# An antibody Fv against a thioesterase domain-containing protein

The target is a thioesterase domain-containing protein: MLNSKKIPVKMLSQDAFSSWLGIKILEVEKGRCKVAMTVRKEMLNSMNKAHGGISYSLADTAFGFAANTHGKFAVSIETSINHIEALNEGDYLIAESVIEKVGNKLGFNIVEVKRGDELVALFKGVVYRTNKDWE

The starting Fv, numbered sequentially along each chain: VH: QVQLVQSGAEVKKPGSSVKVSCKASGGTSSSYVFSWVRQAPGQGLEWMGGIDVFEEKTNYAQKFQGRVTITADESTSTAYMELSSLRSEDTAVYYCARADLERGGGPLGYWGRGTLVTVSS VL: DIQMTQSPSTLSASVGDRVTITCRASEGISYGVAWYQQKPGKAPKLLIYKANTLQSGVPSRFSGSRSGTEFTLTISSLQPDDFATYYCQQYYNDVLTFGGGTKVEIK

The predicted pose of the binder on its target:
């Protein structure tokens, strides 16, 4: 039986996109995950700011990892993000799941993305919790 | 806040191995990335390798690949560095360090006092 | 492994001088550079990370900058406490590398 706190490690090891982003796991507990990355030059839009998809992808990773720590495969069915601050090359971003509500079939999370102490994006997500267990 | 306590000085003979420990205490539980950095007398800093305990991933500088083994015991918050086939040029102070994950994820914000390893015939 | 070429290896200066130390990376490393100060018999101390961000508690006379793959540590007005050896270090990837160091000596 896979340790529930090790589920995010397995997910990351099998995720070429998150690996390309350079996502690092900082903290895992049941229902909670904290991940980090650094904005690279190839992640910038035409205004020389991080593409909105970058902070979203980091937050989505924290969300998916946290949701799956409960032992059942959980799949995203709805997400939204508010972009609060523009991000620059070299910015070190931390996404942390801060609120979770888990029902029978649905899981709800709020994820904060920060640069230092500054909130730069707010993410909300819903997962469908399947009947399939992580091994 | 975070303190890194290293094992004591060692004197070793050429051809043997040495294992240095580094126990982390204090601070919050978030960082499990340890690095080992050595400094020979009168020389600069040399990163040897590191371990990410959560991801169960080690990385080594190419110079030390095959001679260095870095491990960790998550339950005791202790990292270990073992260097084999010691030579006189391995005489150095061996530092452990941890990343300041709140401030950049990779820079070495916390350092141990160092462990002197002397290799003499 | 990414090479960090640091210059000069030794620098003589007087209190009050503006001191500049440079590092060049062998490839693009974005802002993934840290600077450390080390005094004899002591562990290194982090001064600057992300190329230009001061670590908490570091005096404002220290600053860092990036131009392409070249990185600079500047001490705007050297103080007696600043005579030490300085190292740059890249942490862009998981195989960290240090520059060769710059010893800042009096006079």
């Amino acid at each position: 039986m896979l340790n529930s706190k090790k589920i995010p490690v397995k997910m990351l090891s099998q995720d070429a996109f998150s690996s390309w982003l350079g996502i690092k796991i900082l903290e895992v507990e049941k229902g909670r995950c904290k991940v980090a990355m650094t904005v690279r030059k190839e992640m910038l839009n035409s205004m020389n700011k991080a593409h909105g998809g970058i902070s979203y992808s980091l937050a989505d990773t924290a969300f998916g990892f946290a949701a799956n720590t409960h032992g059942k495969f959980a799949v995203s069915i709805e997400t939204s993000i508010n972009h609060i601050e523009a991000l620059n090359e070299g910015d070190y971003l931390i996404a942390e799941s801060v609120i979770e509500k888990v029902g029978n079939k649905l899981g709800f999370n709020i994820v904060e993305v920060k640069r230092g102490d500054e909130l730069v994006a707010l993410f909300k997500g819903v997962v469908y919790r399947t009947n399939k267990d992580w091994e | 806040q975070v303190q890194l306590v290293q094992s004591g000085a060692e004197v070793k003979k050429p051809g043997s191995s040495v294992k240095v420990s580094c126990k982390a205490s204090g601070g919050t539980s978030s960082s499990y990335v340890f690095s080992w950095v050595r400094q020979a007398p009168g020389q600069g800093l040399e990163w040897m390798g590191g371990i990410d305990v959560f991801e169960e991933k080690t990385n080594y500088a190419q110079k030390f690949q095959g001679r260095v083994t870095i491990t960790a015991d998550e339950s005791t918050s202790t990292a270990y560095m073992e260097l084999s086939s010691l030579r006189s040029e391995d005489t150095a102070v061996y530092y452990c360090a941890r990343a300041d994950l709140e401030r950049g994820g990779g820079p070495l914000g916390y350092w141990g006092r160092g462990t002197l390893v002397t290799v003499s015939s | 492994d990414i090479q960090m070429t640091q210059s000069p290896s030794t620098l003589s200066a007087s209190v009050g001088d503006r001191v500049t130390i440079t590092c060049r990376a062998s490839e693009g490393i974005s802002y993934g550079v840290a600077w450390y100060q080390q005094k004899p018999g002591k562990a290194p101390k982090l001064l600057i990370y992300k190329a230009n961000t001061l670590q908490s508690g570091v005096p404002s006379r220290f600053s860092g900058s990036r131009s392409g793959t070249e990185f600079t540590l500047t001490i705007s007005s050297l103080q007696p406490d600043d005579f030490a050896t300085y190292y740059c270090q890249q942490y862009y990837n998981d195989v960290l590398t240090f520059g060769g160091g710059t010893k800042v000596e009096i006079k």

Every structure and outcome here reflects how a prediction model sees the interface, and none is a laboratory measurement.

## The light chain at target Arg40 and Glu89

The first variant is H:Pro107Lys/L:Tyr92Leu, where H: and L: mark the binder's heavy and light chains; target residues take no prefix. H:Pro107 in CDR-H3 has no consistent contact with the target, and L:Tyr92 in CDR-L3 only grazes Arg40. With this pair, the binder is expected to bind more tightly, and the variant becomes the running best. Neither new residue settles against the target, and a salt bridge from H:Asp52 to Lys24 disappears, so the contacts do not explain the gain.

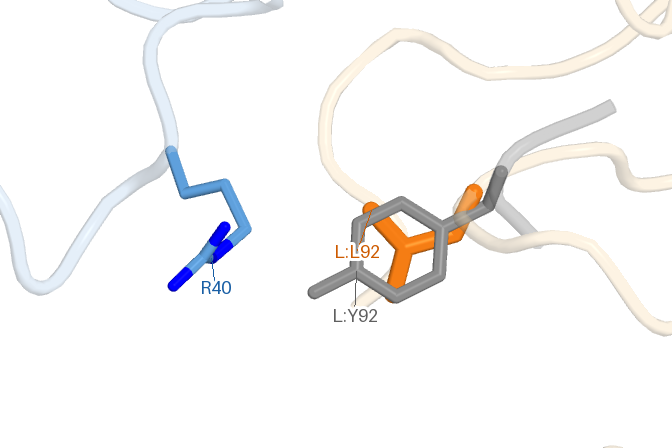
L:Tyr92Leu near Arg40, with the old side chain in gray, the new one in orange and the target in blue. Throughout, dashed lines are the polar contacts of just the one model drawn; a bond that most other predictions lack is treated as absent in the text.

Next comes H:Gly105Leu/L:Ser30Asn. H:Gly105 in CDR-H3 brushes the target's Tyr92, while L:Ser30 in CDR-L1 rests against Glu89 and hydrogen-bonds to it. In this binder, the pair sharply reduces predicted binding and is dropped. The model can no longer place the Fv reliably, so there are no new contacts to read. Leucine may crowd a loop that needs glycine's flexibility, or asparagine may be too long to reproduce the serine's bond.

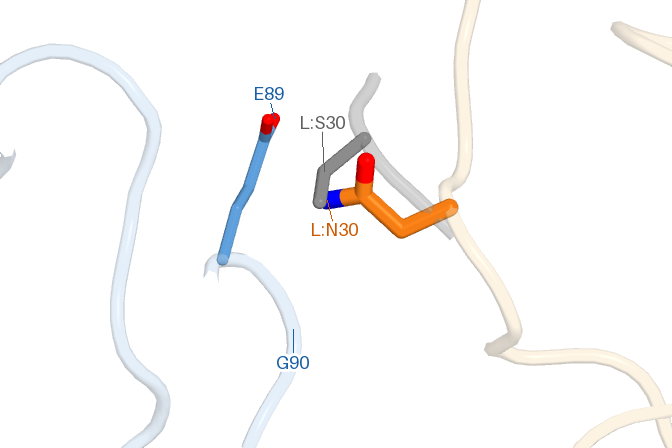
L:Ser30Asn beside target Glu89 and Gly90.

## CDR-H2 and the periphery of the site

H:Glu55Lys/H:Arg103Lys alters two heavy-chain loops. H:Glu55 in CDR-H2 hydrogen-bonds to the backbone of Ile25, in a target strand, and H:Arg103 in CDR-H3 makes glancing contact with Tyr92. The sequence containing both is predicted to bind far more loosely, and it is set aside with no trustworthy binding geometry. I suspect the charge reversal, because a carboxylate can accept a hydrogen bond from a backbone amide and lysine cannot, but this variant does not separate the two mutations.

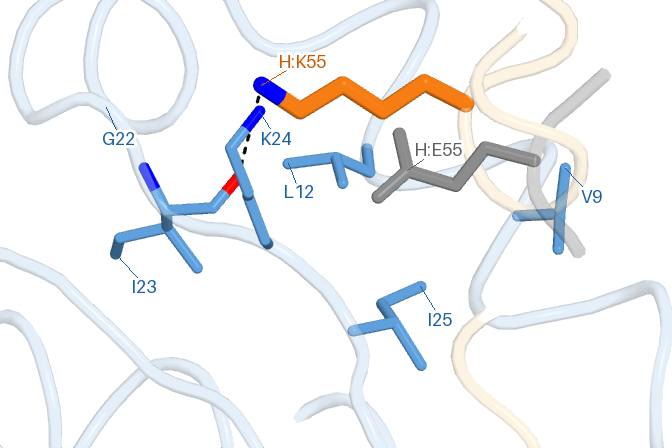
H:Glu55Lys among target Val9, Leu12 and the stretch from Gly22 to Ile25.

L:Val33Leu/L:Leu92Tyr enlarges a CDR-L1 residue and restores the original tyrosine in CDR-L3. Neither outgoing residue has a steady hold on the target. The computed outcome is a complex of about the same stability, so the running best stands. L:Leu33 stays out of contact, while L:Tyr92 now lies against Arg40 and hydrogen-bonds to Arg40 and Glu42. Those bonds may do little more than replace the ones these polar groups would make with water.

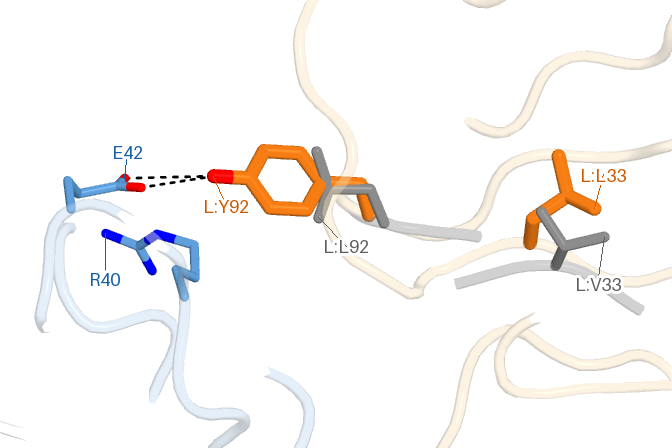
L:Leu92Tyr and L:Val33Leu, shown with target Arg40 and Glu42.

L:Val33Leu is then made alone, again replacing a valine with no regular target contact. With this mutation, the binder is expected to bind about as tightly as before, and it is not adopted here. The leucine finds no partner on the target either. L:Ser30 loses its packing against Glu89, apparently at little cost.

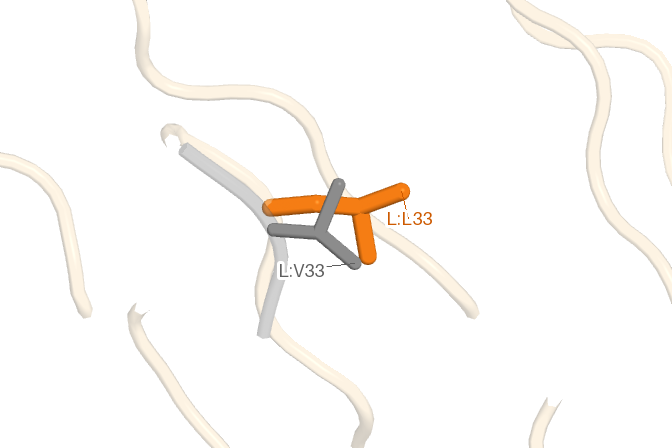
L:Val33Leu, with no target residue near enough to draw.

H:Asp52Asn/L:Val33Leu combines that same mutation with the removal of a charge in CDR-H2. In the running best, H:Asp52 only skims Lys24. In this binder, the pair boosts predicted binding, and both mutations are carried forward. H:Asn52 skims Lys24 just as the aspartate does, and L:Leu33 remains off the interface. Since the leucine alone is neutral, the gain points to the asparagine, by itself or in combination. An amide may be cheaper to shield from water than a carboxylate that has lost its salt bridge, though the contacts show no difference.

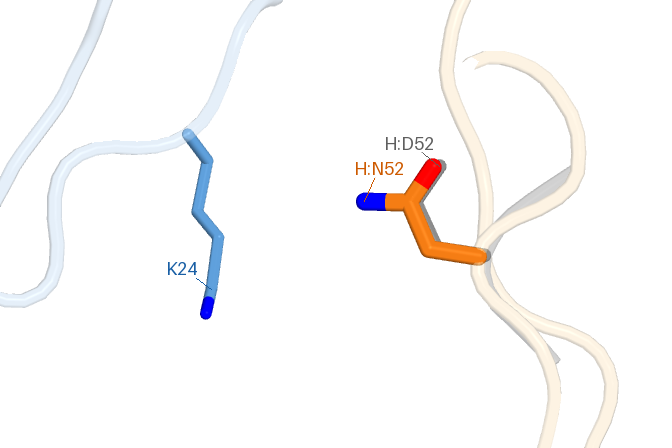
H:Asp52Asn next to target Lys24.

H:Gly109Asp/L:Leu96Trp adds a charge to CDR-H3 and bulk to CDR-L3, at positions that do not engage the target. The sequence containing them is modelled as binding with much the same tightness, and neither is kept. The new side chains make no lasting target contact. A salt bridge between framework residue H:Glu74 and Lys6 is lost, which suggests that the complex depends little on it.

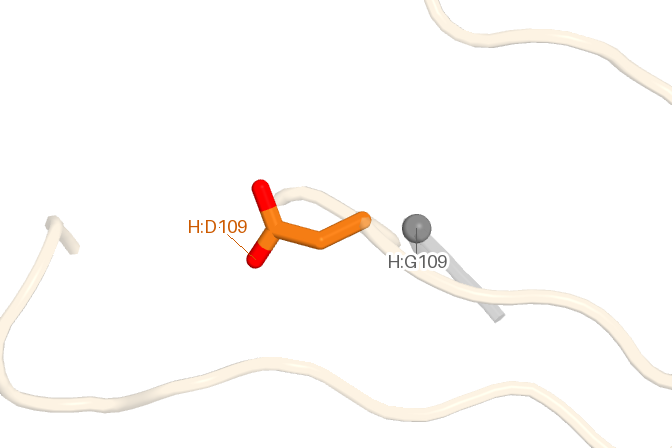
H:Gly109Asp, with no target residue within drawing range.

L:Leu92Tyr now appears on its own, replacing a leucine that has no stable partner on the target. The predicted outcome leaves the complex essentially as stable as before, so leucine stays. The tyrosine again leans on Arg40 and hydrogen-bonds to Arg40 and Glu42, showing that added contacts need not improve a design. This neutral reversal also hints that H:Pro107Lys matters more to the first variant's gain, although the background has since changed.

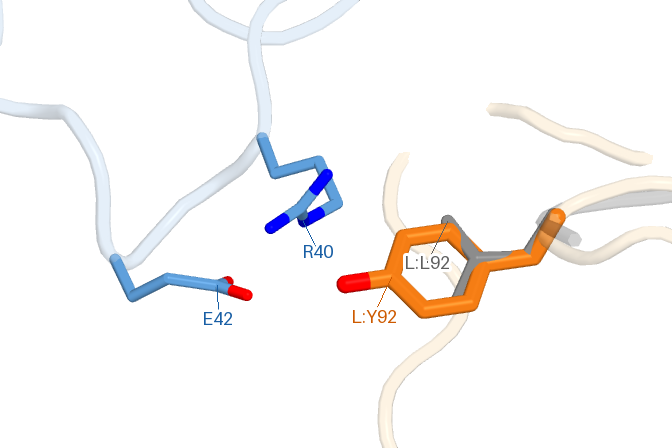
L:Leu92Tyr alongside target Arg40 and Glu42.

## In and around the target's Ile25 and Tyr92 strands

In H:Leu101Tyr/L:Ser30Asp, both outgoing residues make hydrogen bonds. H:Leu101 in CDR-H3 bonds through its backbone to Tyr92, and L:Ser30 bonds to Glu89 while nestling against it. With these mutations, the binder is expected to bind much less tightly, and they are discarded. No dependable arrangement of the complex emerges. Aspartate would bring a negative charge up to Glu89, and tyrosine may be too large for the leucine's place; either could be responsible.

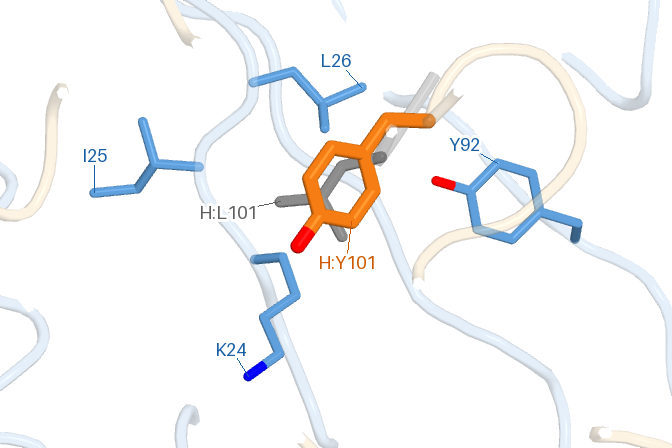
H:Leu101Tyr with target Lys24, Ile25, Leu26 and Tyr92.

H:Glu55Tyr changes only the glutamate that bonds to the Ile25 backbone. In this binder, the mutation greatly reduces predicted binding, and the glutamate is retained. The model cannot settle on a docking, and this time a single mutation accounts for it. The likely reason is that the strand's backbone needs a well-placed hydrogen-bond acceptor, which a flexible glutamate can deliver and a bulky, rigid phenol cannot readily position.

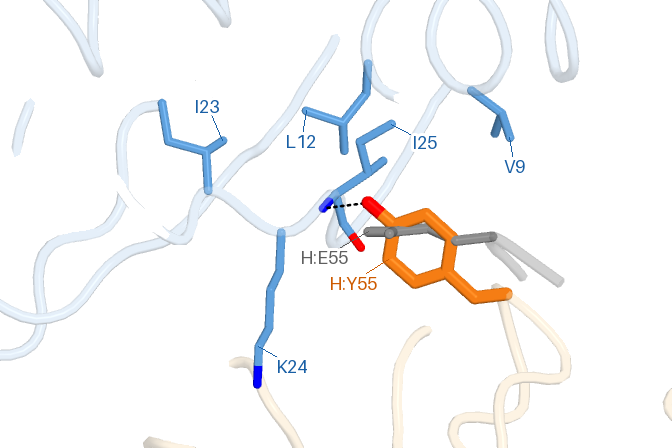
H:Glu55Tyr near target Val9, Leu12, Ile23, Lys24 and Ile25.

H:Glu102Asp shortens a CDR-H3 side chain that lightly contacts Leu26, Tyr92 and Ile94. The sequence containing it is predicted to bind with about unchanged tightness, and the running best remains. Aspartate keeps the same faint contacts, so the exact reach of this side chain seems unimportant.

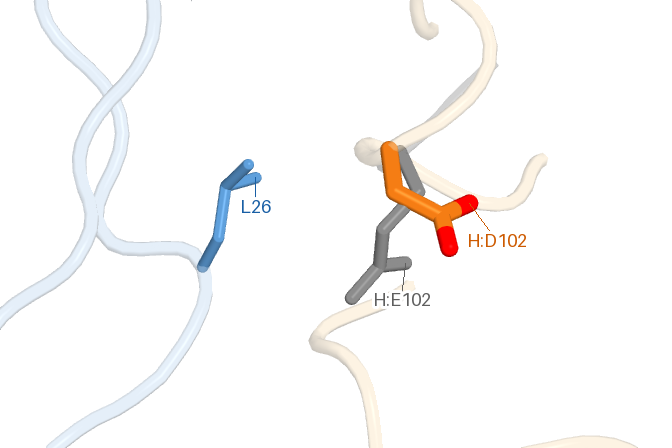
H:Glu102Asp beside target Leu26.

H:Glu102Val replaces the same glutamate, at the fringe of Leu26, Tyr92 and Ile94, with a branched hydrophobic residue. The computed outcome is a strongly destabilized complex, and the mutation is rejected. Valine still brushes Tyr92 and Ile94 but no longer reaches Leu26, a small change for so large an effect. Given that aspartate is tolerated, I infer that the carboxylate matters, or that branching next to the backbone distorts the loop. H:Glu102 does pair with Lys34 in the starting design, so a longer-range attraction is plausible.

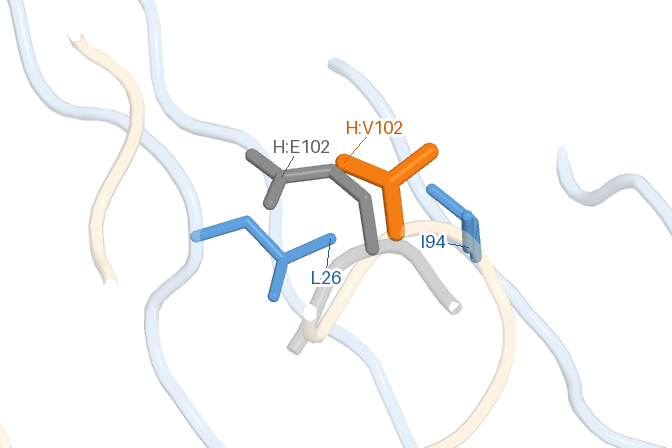
H:Glu102Val with target Leu26 and Ile94.

L:Gln55Glu puts a negative charge in CDR-L2, where the glutamine makes no persistent target contact. With this mutation, the binder is expected to bind more tightly, and it joins the running best. The glutamate does not engage the target either, so the gain has no explanation in direct contacts. It may act through overall electrostatics or by steadying neighboring binder loops.

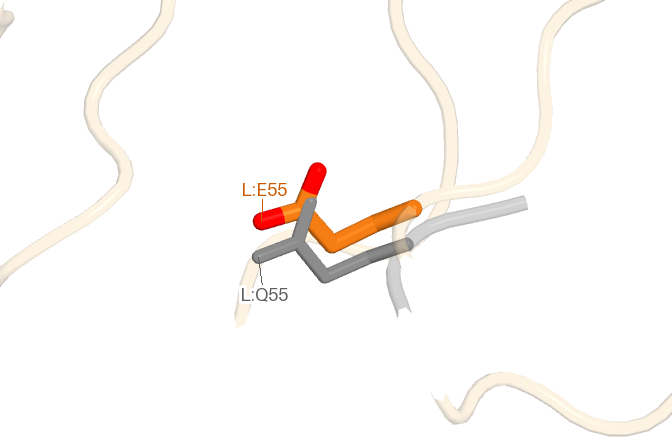
L:Gln55Glu, with no target residue close enough to show.

H:Leu101Phe/L:Leu92Gly exchanges two leucines. H:Leu101 has its backbone bond to Tyr92, and L:Leu92 at this stage just reaches Arg40. In this binder, the pair severely reduces predicted binding and is not kept. Yet H:Phe101 preserves the backbone bond and packs against Lys24 and Leu26, while L:Gly92 gives up only a marginal contact. The cause is therefore not evident at the interface. Glycine may loosen CDR-L3, or the ring may strain the fit of CDR-H3. Both variants with an aromatic residue replacing H:Leu101 fare badly, but each carries a second mutation.

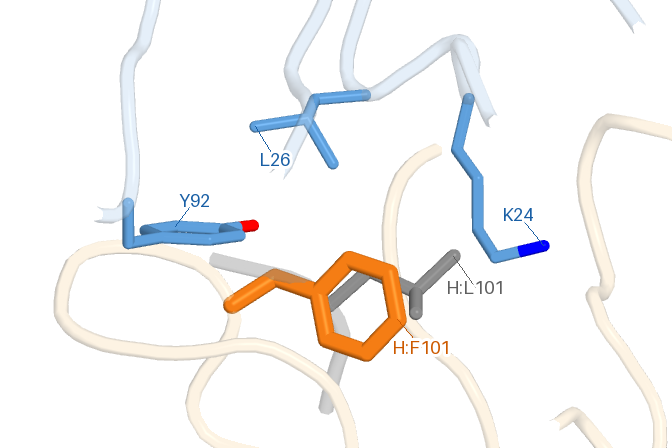
H:Leu101Phe with target Lys24, Leu26 and Tyr92.

H:Ser30Thr/H:Glu55Ser changes residues that bond to the same strand: H:Ser30 in CDR-H1 to the backbone of Leu26, and H:Glu55 to that of Ile25. The sequence containing them is predicted to bind more loosely and is passed over. Both bonds vanish, with H:Thr30 merely grazing Leu26 and Glu27 and H:Ser55 sitting against Val9. A close approach between the positive charges of H:Lys57 and Lys24 also goes, but any relief appears insufficient. Serine is probably too short to stand in for glutamate, and threonine's methyl may turn its hydroxyl away; their shares of the loss are unresolved.

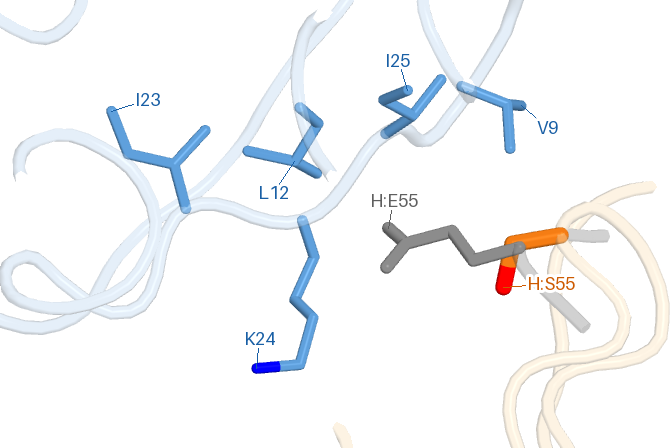
H:Glu55Ser among target Val9, Leu12, Ile23, Lys24 and Ile25.

H:Arg103His replaces the CDR-H3 arginine that lightly touches Tyr92. The modelled outcome leaves the complex about as stable, and arginine stays. Histidine makes the same slight contact, suggesting that this position needs neither arginine's length nor its full charge. That strengthens the suspicion that H:Glu55Lys does the damage in its earlier pairing with H:Arg103Lys.

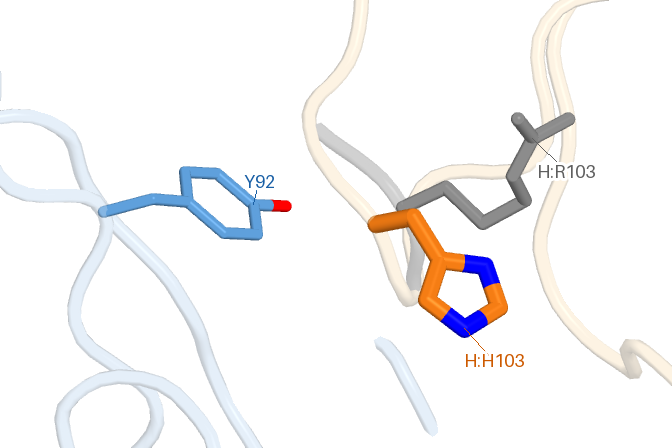
H:Arg103His next to target Tyr92.

## The interface as a whole

The best design overall carries H:Asp52Asn/H:Pro107Lys/L:Val33Leu/L:Gln55Glu/L:Tyr92Leu: VH: QVQLVQSGAEVKKPGSSVKVSCKASGGTSSSYVFSWVRQAPGQGLEWMGGINVFEEKTNYAQKFQGRVTITADESTSTAYMELSSLRSEDTAVYYCARADLERGGGKLGYWGRGTLVTVSS VL: DIQMTQSPSTLSASVGDRVTITCRASEGISYGLAWYQQKPGKAPKLLIYKANTLESGVPSRFSGSRSGTEFTLTISSLQPDDFATYYCQQYLNDVLTFGGGTKVEIK

It is predicted to bind far better than the starting Fv, although confidence in its modelled interface is only moderate.

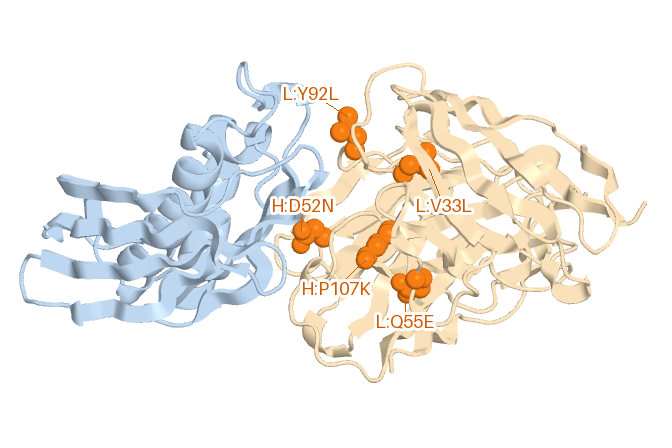
The whole final complex, with the target in pale blue, the binder in pale orange and side chains that differ from the start as orange spheres.

The predictions favor a binder that hydrogen-bonds to the backbone of the target strand running from Lys24 to Val28. H:Ser30 bonds to Leu26, and H:Ser31 and H:Glu55 bond to Ile25. Beside them, H:Phe54 supplies a hydrophobic face for Val9, Ile25 and Val28 and a backbone bond to Lys6, while L:Asp94 pairs with Lys24. On the neighboring patch, the backbone of H:Leu101 bonds to Tyr92, L:Tyr31 covers Glu89 and Gly90, and Glu89 is held by the hydroxyl of L:Ser30 and the positive charge of framework residue L:Arg66. Several of these positions are never varied, so their roles rest on the modelled structure alone.

The clearest preferences are for keeping H:Glu55 and for an acidic side chain of either length at H:Glu102; tyrosine at the former and valine at the latter are the mutations most plainly to avoid. Paired mutations argue more tentatively for small hydroxyl side chains at H:Ser30 and L:Ser30, for retaining H:Gly105, and against an aromatic ring at H:Leu101 or glycine at L:Leu92. Extra hydrogen bonds to Arg40 and Glu42 bring no evident benefit. Overall, the predictions favor preserving the polar contacts to the strand backbone and Glu89, and seeking gains at surrounding positions that touch the target little or not at all.